# Minibinder mutations against DNA topoisomerase IV

The target is DNA topoisomerase IV from Bacteroidota, possibly a single domain of it.

Target sequence: MRFFYLLLLLTLLSCYSTTRNCKDFKTGEFYSEVIIGDVLYKSTFSRSKNLQVEIYNKKTDSSQLRWINDCEVVFKTINPKNMAEQKDIHLKILTTTDSSYTYEYSYVGEIKKQKGIAYRVK

Starting binder: QEVVYEIYQRRQQRQQRRQERMRAVEIFARINPGGPSILEQAERELEQEEEEDELEDLRMLLAA

In silico complex, binder last:
Amino acid sequence: MRFFYLLLLLTLLSCYSTTRNCKDFKTGEFYSEVIIGDVLYKSTFSRSKNLQVEIYNKKTDSSQLRWINDCEVVFKTINPKNMAEQKDIHLKILTTTDSSYTYEYSYVGEIKKQKGIAYRVK
Amino acid sequence: QEVVYEIYQRRQQRQQRRQERMRAVEIFARINPGGPSILEQAERELEQEEEEDELEDLRMLLAA
């Protein structure tokens, strides 16, 4: 009986040590990078709970964020300008630290995922 | 000729990989907005790779 309780304690400690703190990354300012085709791509952005705004080429694009759970979010472009922007994007946070997270992303419904990492700036 | 067939197959494989890569960058630019420089960087790199690959294909043909 004592070995059974020791095994249970070991299991509880293991579960406790694998927690993700995805809620900490729902808002804030971030720096992200991804390697695609051996090329490093970098970006900085700010995120609010239900909205992410892009500004490039003097145009404003907005995405509504719909969190499915604490770690998964769907990006939907507001007023899509072409066929590609009509596709929603699924992002899943995979691991977290106090100041960073790794993630995967793809268009919704696609199996092949790309992976990246983001760091909190402020 | 074997060289021409090999070049044709290599071009198709390179084109497929480039399309997949550009698609991944386009999604990255939507979820991590850094402005137009991300897409411009990717377009320039793909264009340069295409030019280099075309020159390599030509060198292979001239050497055959």

All structures and changes in binding described here are computed predictions rather than measurements.

## Gln41Glu

Does the Gln41Glu mutant bind more or less avidly than the starting binder?

Prediction: Equally avidly. In the binder's second helix, Gln41 rests against target Tyr41. Glutamate gives up that contact, which appears dispensable. The starting binder remains the incumbent, the design to beat, and only improvements are carried forward.

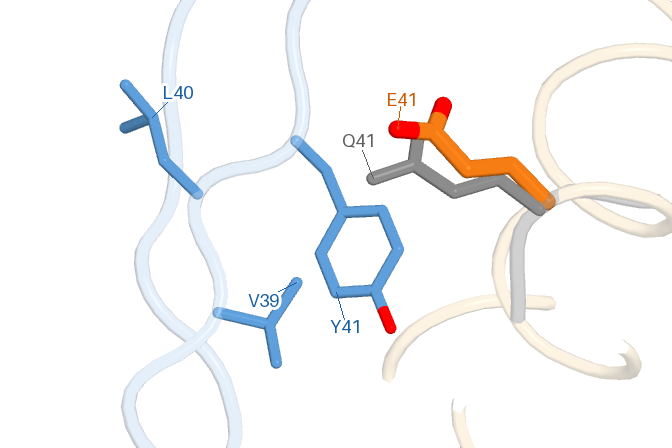
Gln41Glu, with the old side chain gray, the new one orange, and target Val39, Leu40 and Tyr41 blue. Only one of the repeated predictions is pictured each time, with dashes for its possible hydrogen bonds; only those that persist from model to model count as bonds in the text.

## Arg21Gly

Does Arg21Gly improve binding over the incumbent?

Prediction: No, binding is on a par. Arg21, in the binder's first helix, lies against target Ile36 and Gly37, whereas glycine only grazes Ile36. The long, positive side chain seems to bring little net benefit.

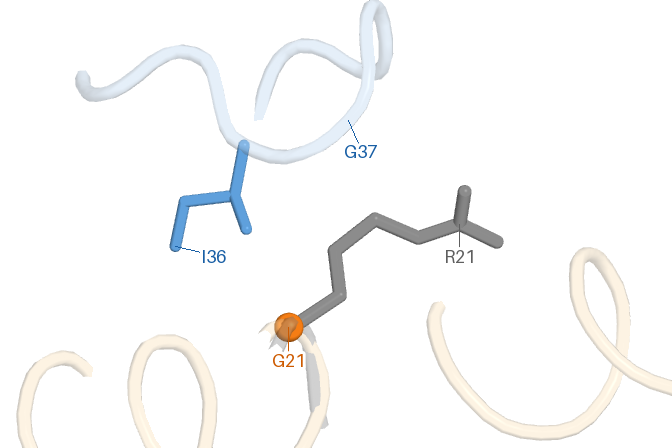
Arg21Gly beside target Ile36 and Gly37.

## Ala24Leu

Is binding impaired by Ala24Leu?

Prediction: No, it is preserved. Leucine keeps this first-helix position's contact with target Ile36 and its backbone hydrogen bond to Tyr105, but loses Gln114. The extra hydrophobic bulk offers no evident advantage.

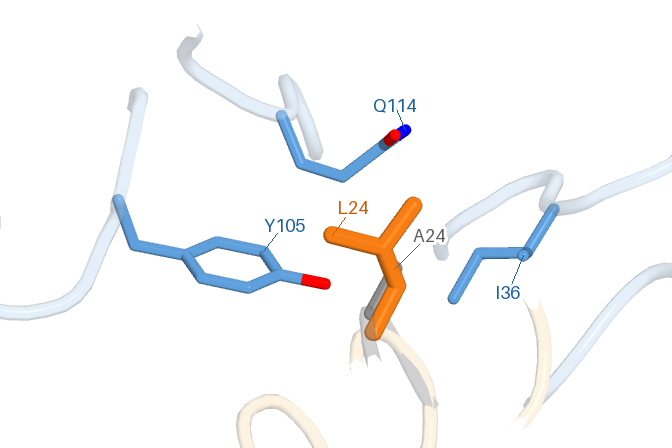
Ala24Leu with target Ile36, Tyr105 and Gln114.

## Arg30Met

Is the Arg30Met mutant worse at binding than the incumbent?

Prediction: No, they are comparable. Late in the binder's first helix, Arg30 hydrogen-bonds to target Thr77 and the backbone of Ala84 and Lys87. Methionine forfeits these bonds but still meets target Glu85 and Ile89, adding contact with Tyr107 and a backbone hydrogen bond to Ser63. Gains and losses may cancel.

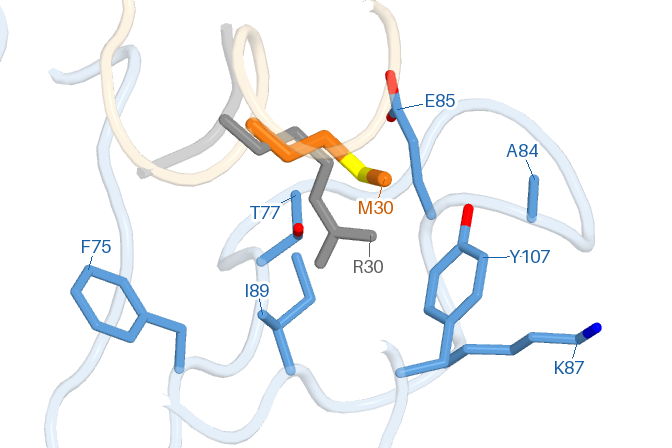
Arg30Met among target Thr77, Ala84, Glu85, Lys87, Ile89 and Tyr107.

## Arg21Glu

Arg21Glu: good idea or bad idea for binding?

Prediction: Good idea, affinity is expected to rise, and this mutant becomes the incumbent. Glutamate touches target Ile36 and Gly37 just as arginine does, so the contacts do not explain the gain. A negative charge may better suit this lysine-rich target.

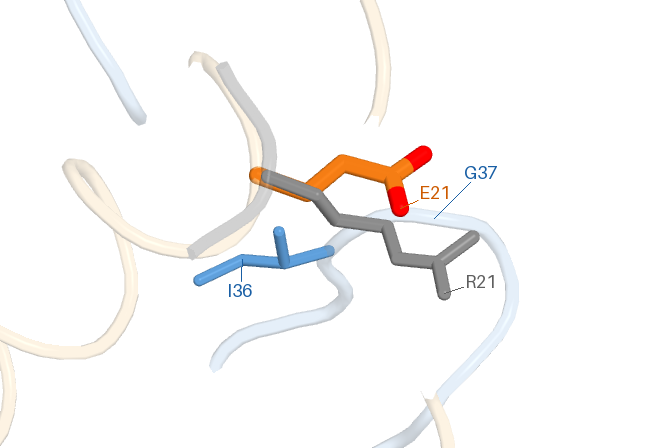
Arg21Glu beside target Ile36 and Gly37.

## Glu21Asp and Ile27Pro

Would Glu21Asp with Ile27Pro give a better binder than the incumbent?

Prediction: No, a worse binder. The shorter aspartate no longer reaches target Gly37. Proline keeps isoleucine's contacts with target Ile89, Tyr105 and Tyr107 but loses Ser106. Lacking a backbone amide hydrogen, it may also strain the first helix, though neither mutation is tested alone.

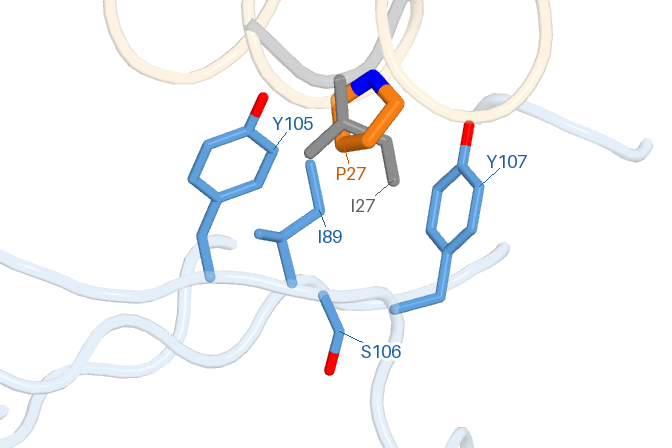
Ile27Pro against target Ile89, Tyr105, Ser106 and Tyr107.

## Asn32Gly and Pro33Arg

With Asn32Gly and Pro33Arg, does the design bind more or less avidly?

Prediction: More avidly, and both mutations are kept. In the loop between the binder's helices, glycine gives up asparagine's hold on target Ser43 and Phe45 for glancing contacts. Where proline simply leans on target Phe45 and Glu54, arginine forms a salt bridge with Glu54 and hydrogen bonds with Ser43 and Thr44. Glycine's flexibility may help it settle there.

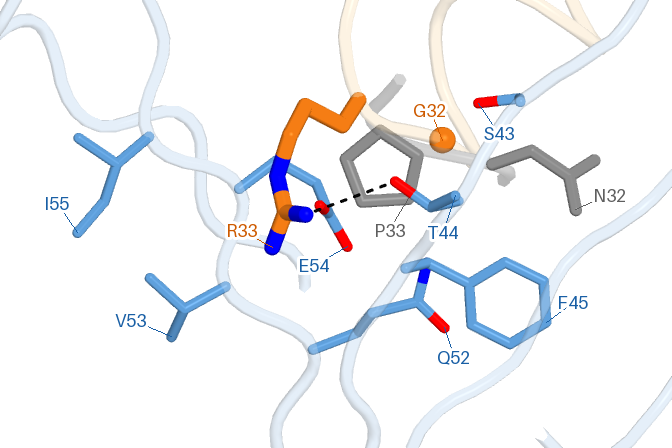
Asn32Gly and Pro33Arg with target Ser43, Thr44, Phe45 and Glu54.

## Ile31Met

Compared with the incumbent, does Ile31Met improve binding?

Prediction: Yes, binding improves, and the mutation is carried forward. At the end of the first helix, methionine retains the backbone hydrogen bond to target Gln52 and the contacts with Phe75 and Ile89, while also reaching Leu91 and Tyr105. Its longer, unbranched chain probably fills this hydrophobic pocket better.

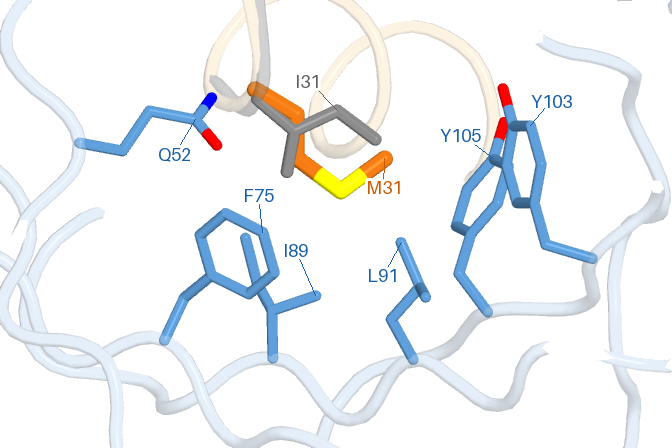
Ile31Met among target Gln52, Phe75, Ile89, Leu91 and Tyr105.

## Arg33Pro

Does Arg33Pro impair binding?

Prediction: Yes, it is impaired. Proline stays against target Thr44, Phe45 and Glu54, but the salt bridges to Glu29 and Glu54 disappear, along with the hydrogen bonds to Ser43 and Thr44. This reversal isolates binder Arg33 and suggests that its polar contacts matter.

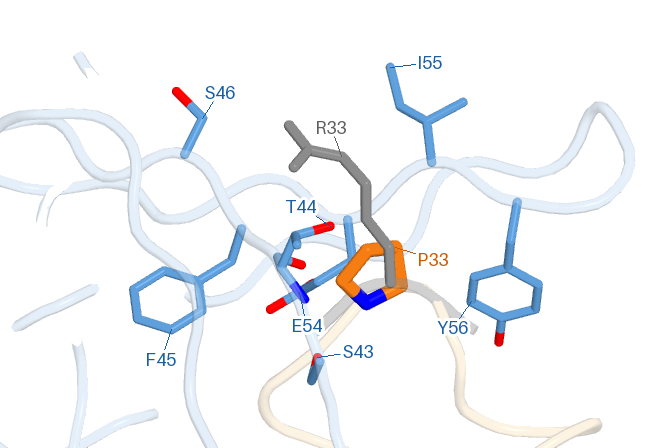
Arg33Pro with target Ser43, Thr44, Phe45 and Glu54.

## Ala24Asp, Phe28Leu and Arg33Lys

Is a mutant combining Ala24Asp, Phe28Leu and Arg33Lys worse at binding?

Prediction: Yes, far worse. It cannot be placed reliably on the target, so its contacts are unknown. Aspartate might put a charge against target Ile36, leucine might underfill the site by Val34 and Tyr41, and lysine might miss arginine's hydrogen bonding. These possibilities cannot be separated.

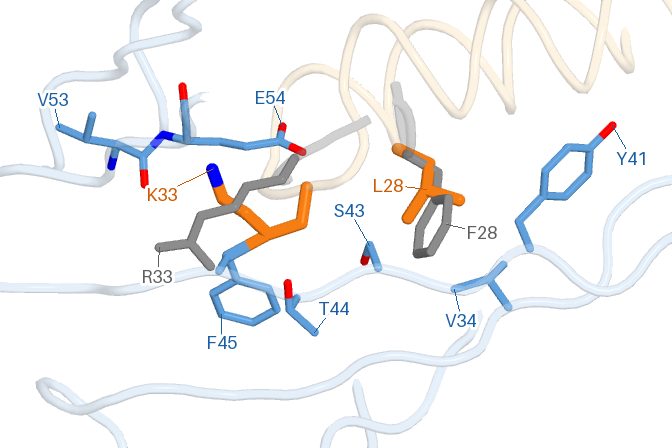
Phe28Leu and Arg33Lys with target Val34, Tyr41, Thr44 and Glu54.

## Ala24Trp and Arg30Ile

Is Ala24Trp plus Arg30Ile a good or bad idea?

Prediction: Bad idea; binding drops sharply. Tryptophan spreads onto target Ser106, Lys112 and Lys113, while isoleucine loses arginine's hydrogen bonds to Thr77 and the target backbone. Binder Arg33 also loses its bonds to target Glu29 and Ser43. Since Ala24Leu and Arg30Met are each tolerated, tryptophan's bulk or isoleucine's branching may be shifting the fit.

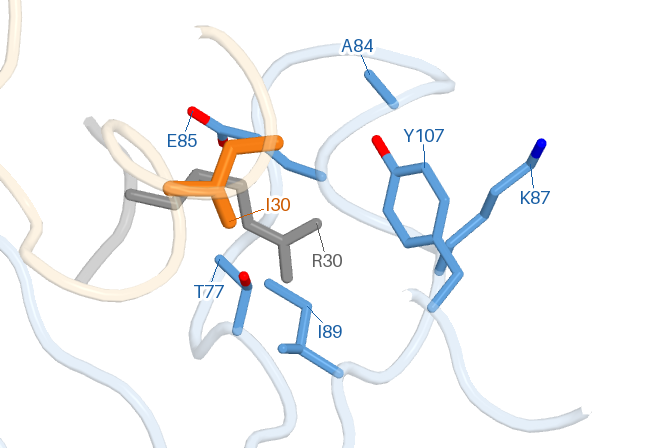
Arg30Ile near target Thr77, Ala84, Glu85 and Ile89.

## Glu21Gly, Arg30Tyr and Arg33Leu

Would ordering Glu21Gly, Arg30Tyr and Arg33Leu together yield a better binder?

Prediction: No, a much worse one. Glycine hardly reaches target Ile36, and tyrosine loses position 30's hydrogen bonds and its contact with target Ile89. Leucine lies by target Glu54 and Asp61, with no charge to pair with either. Several losses probably add up.

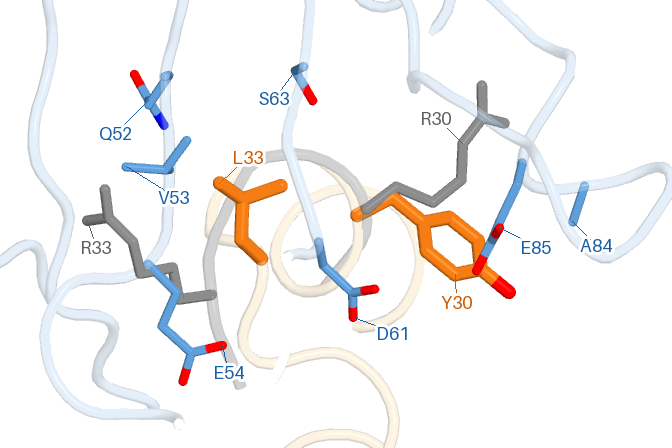
Arg30Tyr and Arg33Leu, the old binder overlaid on the new pose, with target Glu54, Asp61, Ala84 and Glu85.

## Arg23Lys, Pro36Glu and Leu46Met

Do Arg23Lys, Pro36Glu and Leu46Met make the design bind more or less avidly?

Prediction: More avidly, and all three join the incumbent. In the first helix, lysine preserves arginine's contact with target Tyr107 and salt bridge to Glu110. In the second, glutamate trades proline's packing against target Tyr56 for faint contacts with Tyr56, Asn57 and Lys59, while position 46 has no lasting partner before or after. The contacts leave the gain unexplained.

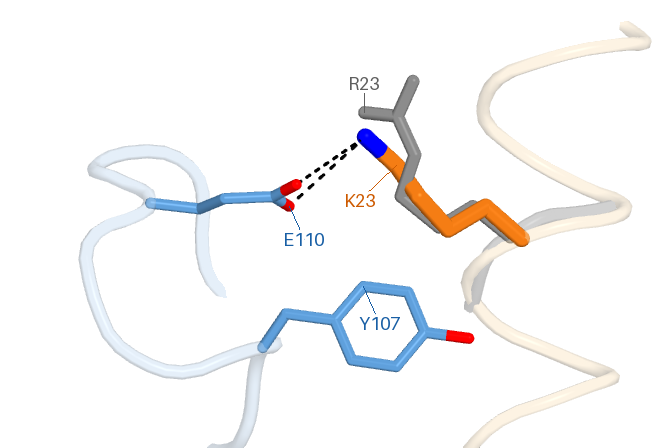
Arg23Lys beside target Tyr107 and Glu110.

## Glu21Gln, Arg33Pro and Glu36Pro

Is binding improved by Glu21Gln, Arg33Pro and Glu36Pro together?

Prediction: No, it declines steeply. Glutamine keeps the contacts with target Ile36 and Gly37, and binder Pro36 regains target Tyr56, but position 33 loses its salt bridges and hydrogen bonds. Arg33Pro alone costs less in an earlier incumbent, hinting that removing one or both glutamates also hurts.

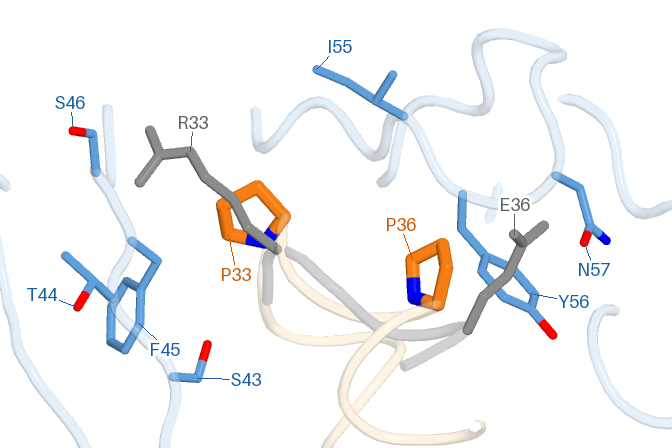
Arg33Pro and Glu36Pro with target Ser43, Thr44, Phe45 and Tyr56.

## Glu50Arg

Is binding impaired by Glu50Arg?

Prediction: No, it is preserved. Neither side chain at this second-helix position engages the target consistently, which probably explains why even a charge reversal is tolerated.

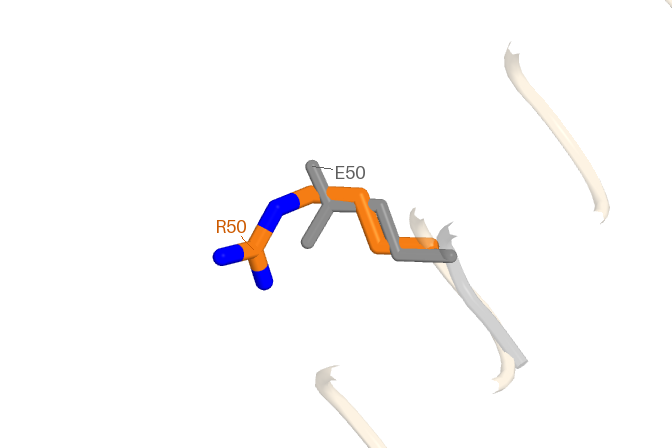
Glu50Arg, with no target residue near enough to draw.

## Phe28Lys

Does the Phe28Lys mutant bind worse than the incumbent?

Prediction: Yes, worse. From the first helix, phenylalanine covers target Ser32, Val34, Tyr41, Lys42 and Ser43. Lysine hydrogen-bonds to the serines and keeps Val34 but loses the rest, and binder Arg33 loses its bonds to target Glu29 and Ser43. The new hydrogen bonds apparently cannot replace a broad ring.

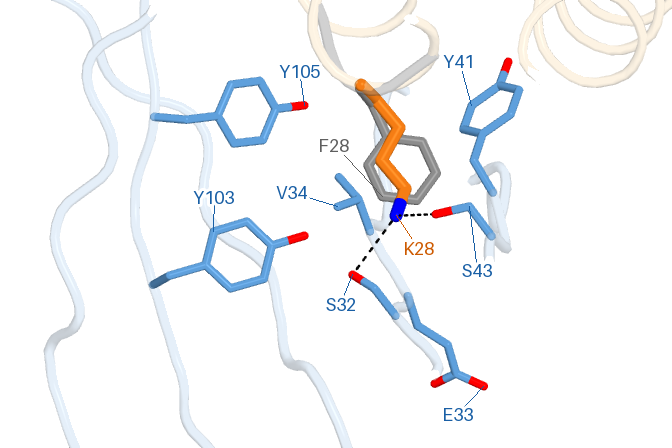
Phe28Lys among target Ser32, Val34, Tyr41 and Ser43.

## Glu45His

Glu45His: good or bad for binding?

Prediction: Neither, binding holds steady. Both side chains reach target Val39 from the second helix, a nonpolar contact that seems not to need a negative charge.

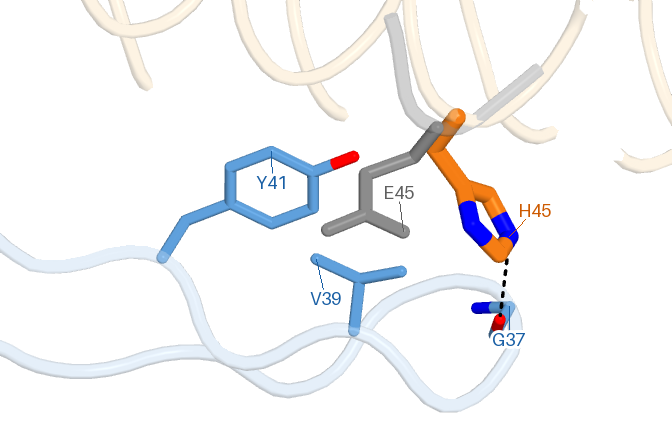
Glu45His near target Gly37, Val39 and Tyr41.

## Met31Trp and Ile38Asn

Would Met31Trp with Ile38Asn make a better binder?

Prediction: No, a far worse binder. Tryptophan keeps methionine's hydrophobic partners and adds target Tyr103, but loses the backbone hydrogen bond to Gln52. In the second helix, asparagine stays on target Tyr41 and bonds to the Lys42 backbone. Binder Arg33 meanwhile loses contacts with target Glu29, Ser43 and Phe45. An overfilled pocket may displace the loop, though Ile38Asn could share the blame.

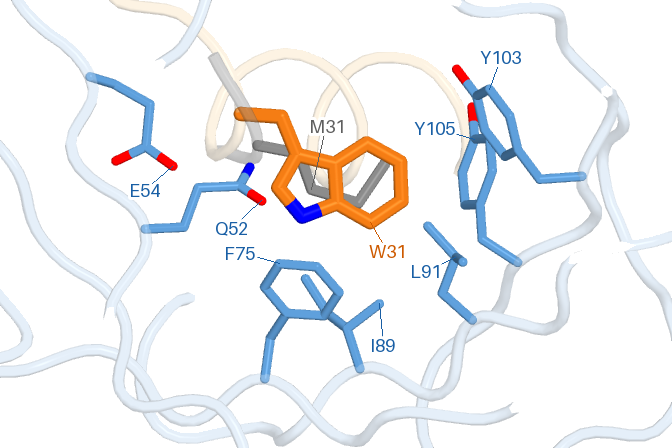
Met31Trp among target Gln52, Phe75, Leu91, Tyr103 and Tyr105.

## Phe28Tyr

Does the Phe28Tyr mutant bind more or less avidly than the incumbent?

Prediction: Equally avidly, so phenylalanine stays. Tyrosine preserves the ring's contacts, touches target Tyr105 and adds hydrogen bonds to Ser32 and Ser43. These may only repay the cost of taking its hydroxyl out of water.

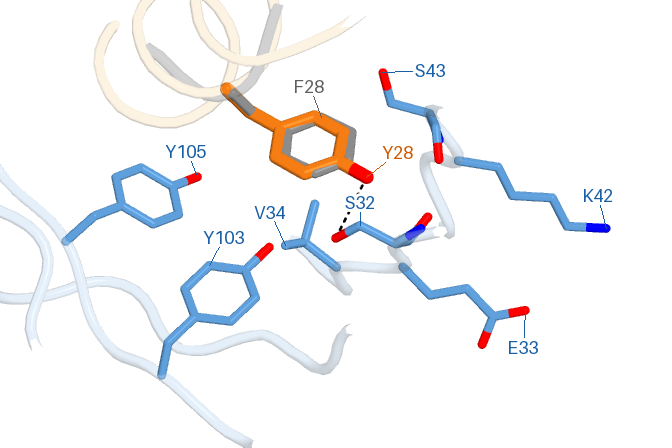
Phe28Tyr with target Ser32, Val34, Ser43 and Tyr105.

## The final design and what the target wants

The best design carries Arg21Glu, Arg23Lys, Ile31Met, Asn32Gly, Pro33Arg, Pro36Glu and Leu46Met. It is predicted to bind far better than the starting binder, through a confidently modelled interface.

Final binder: QEVVYEIYQRRQQRQQRRQEEMKAVEIFARMGRGGESILEQAEREMEQEEEEDELEDLRMLLAA

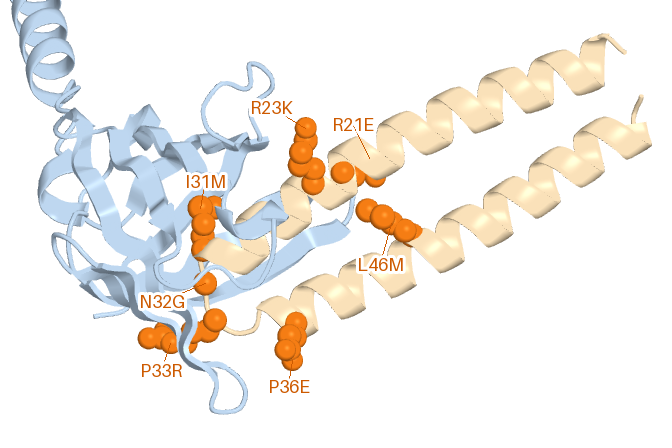
The final complex, target pale blue and binder pale orange, with mutated side chains as orange spheres.

The predictions favor a hydrophobic face on the binder's first helix. Ala24 and Val25 meet target Ile36, binder Ile27 lies on target Ile89, Tyr105 and Tyr107, and an aromatic ring at position 28 covers target Val34 and Tyr41. At position 31, flexible methionine suits the pocket around target Phe75 and Leu91.

Around that face, they favor glutamate at 21 and a Gly32–Arg33 loop that bonds to target Glu29, Ser43, Thr44 and Glu54. Binder Lys23 pairs with target Glu110, and binder Arg30 supplies hydrogen bonds, although methionine does as well there in the starting design. The second helix rests on target Val39 and Tyr41 and tolerates the changes tried at 41, 45 and 50.

The predictions argue against proline at 33 and lysine at 28. Less certainly, because they appear only in combinations, proline at 27 and tryptophan at 24 or 31 are also best avoided. Extra contacts at one position do not ensure better predicted binding, especially when the loop loses its own.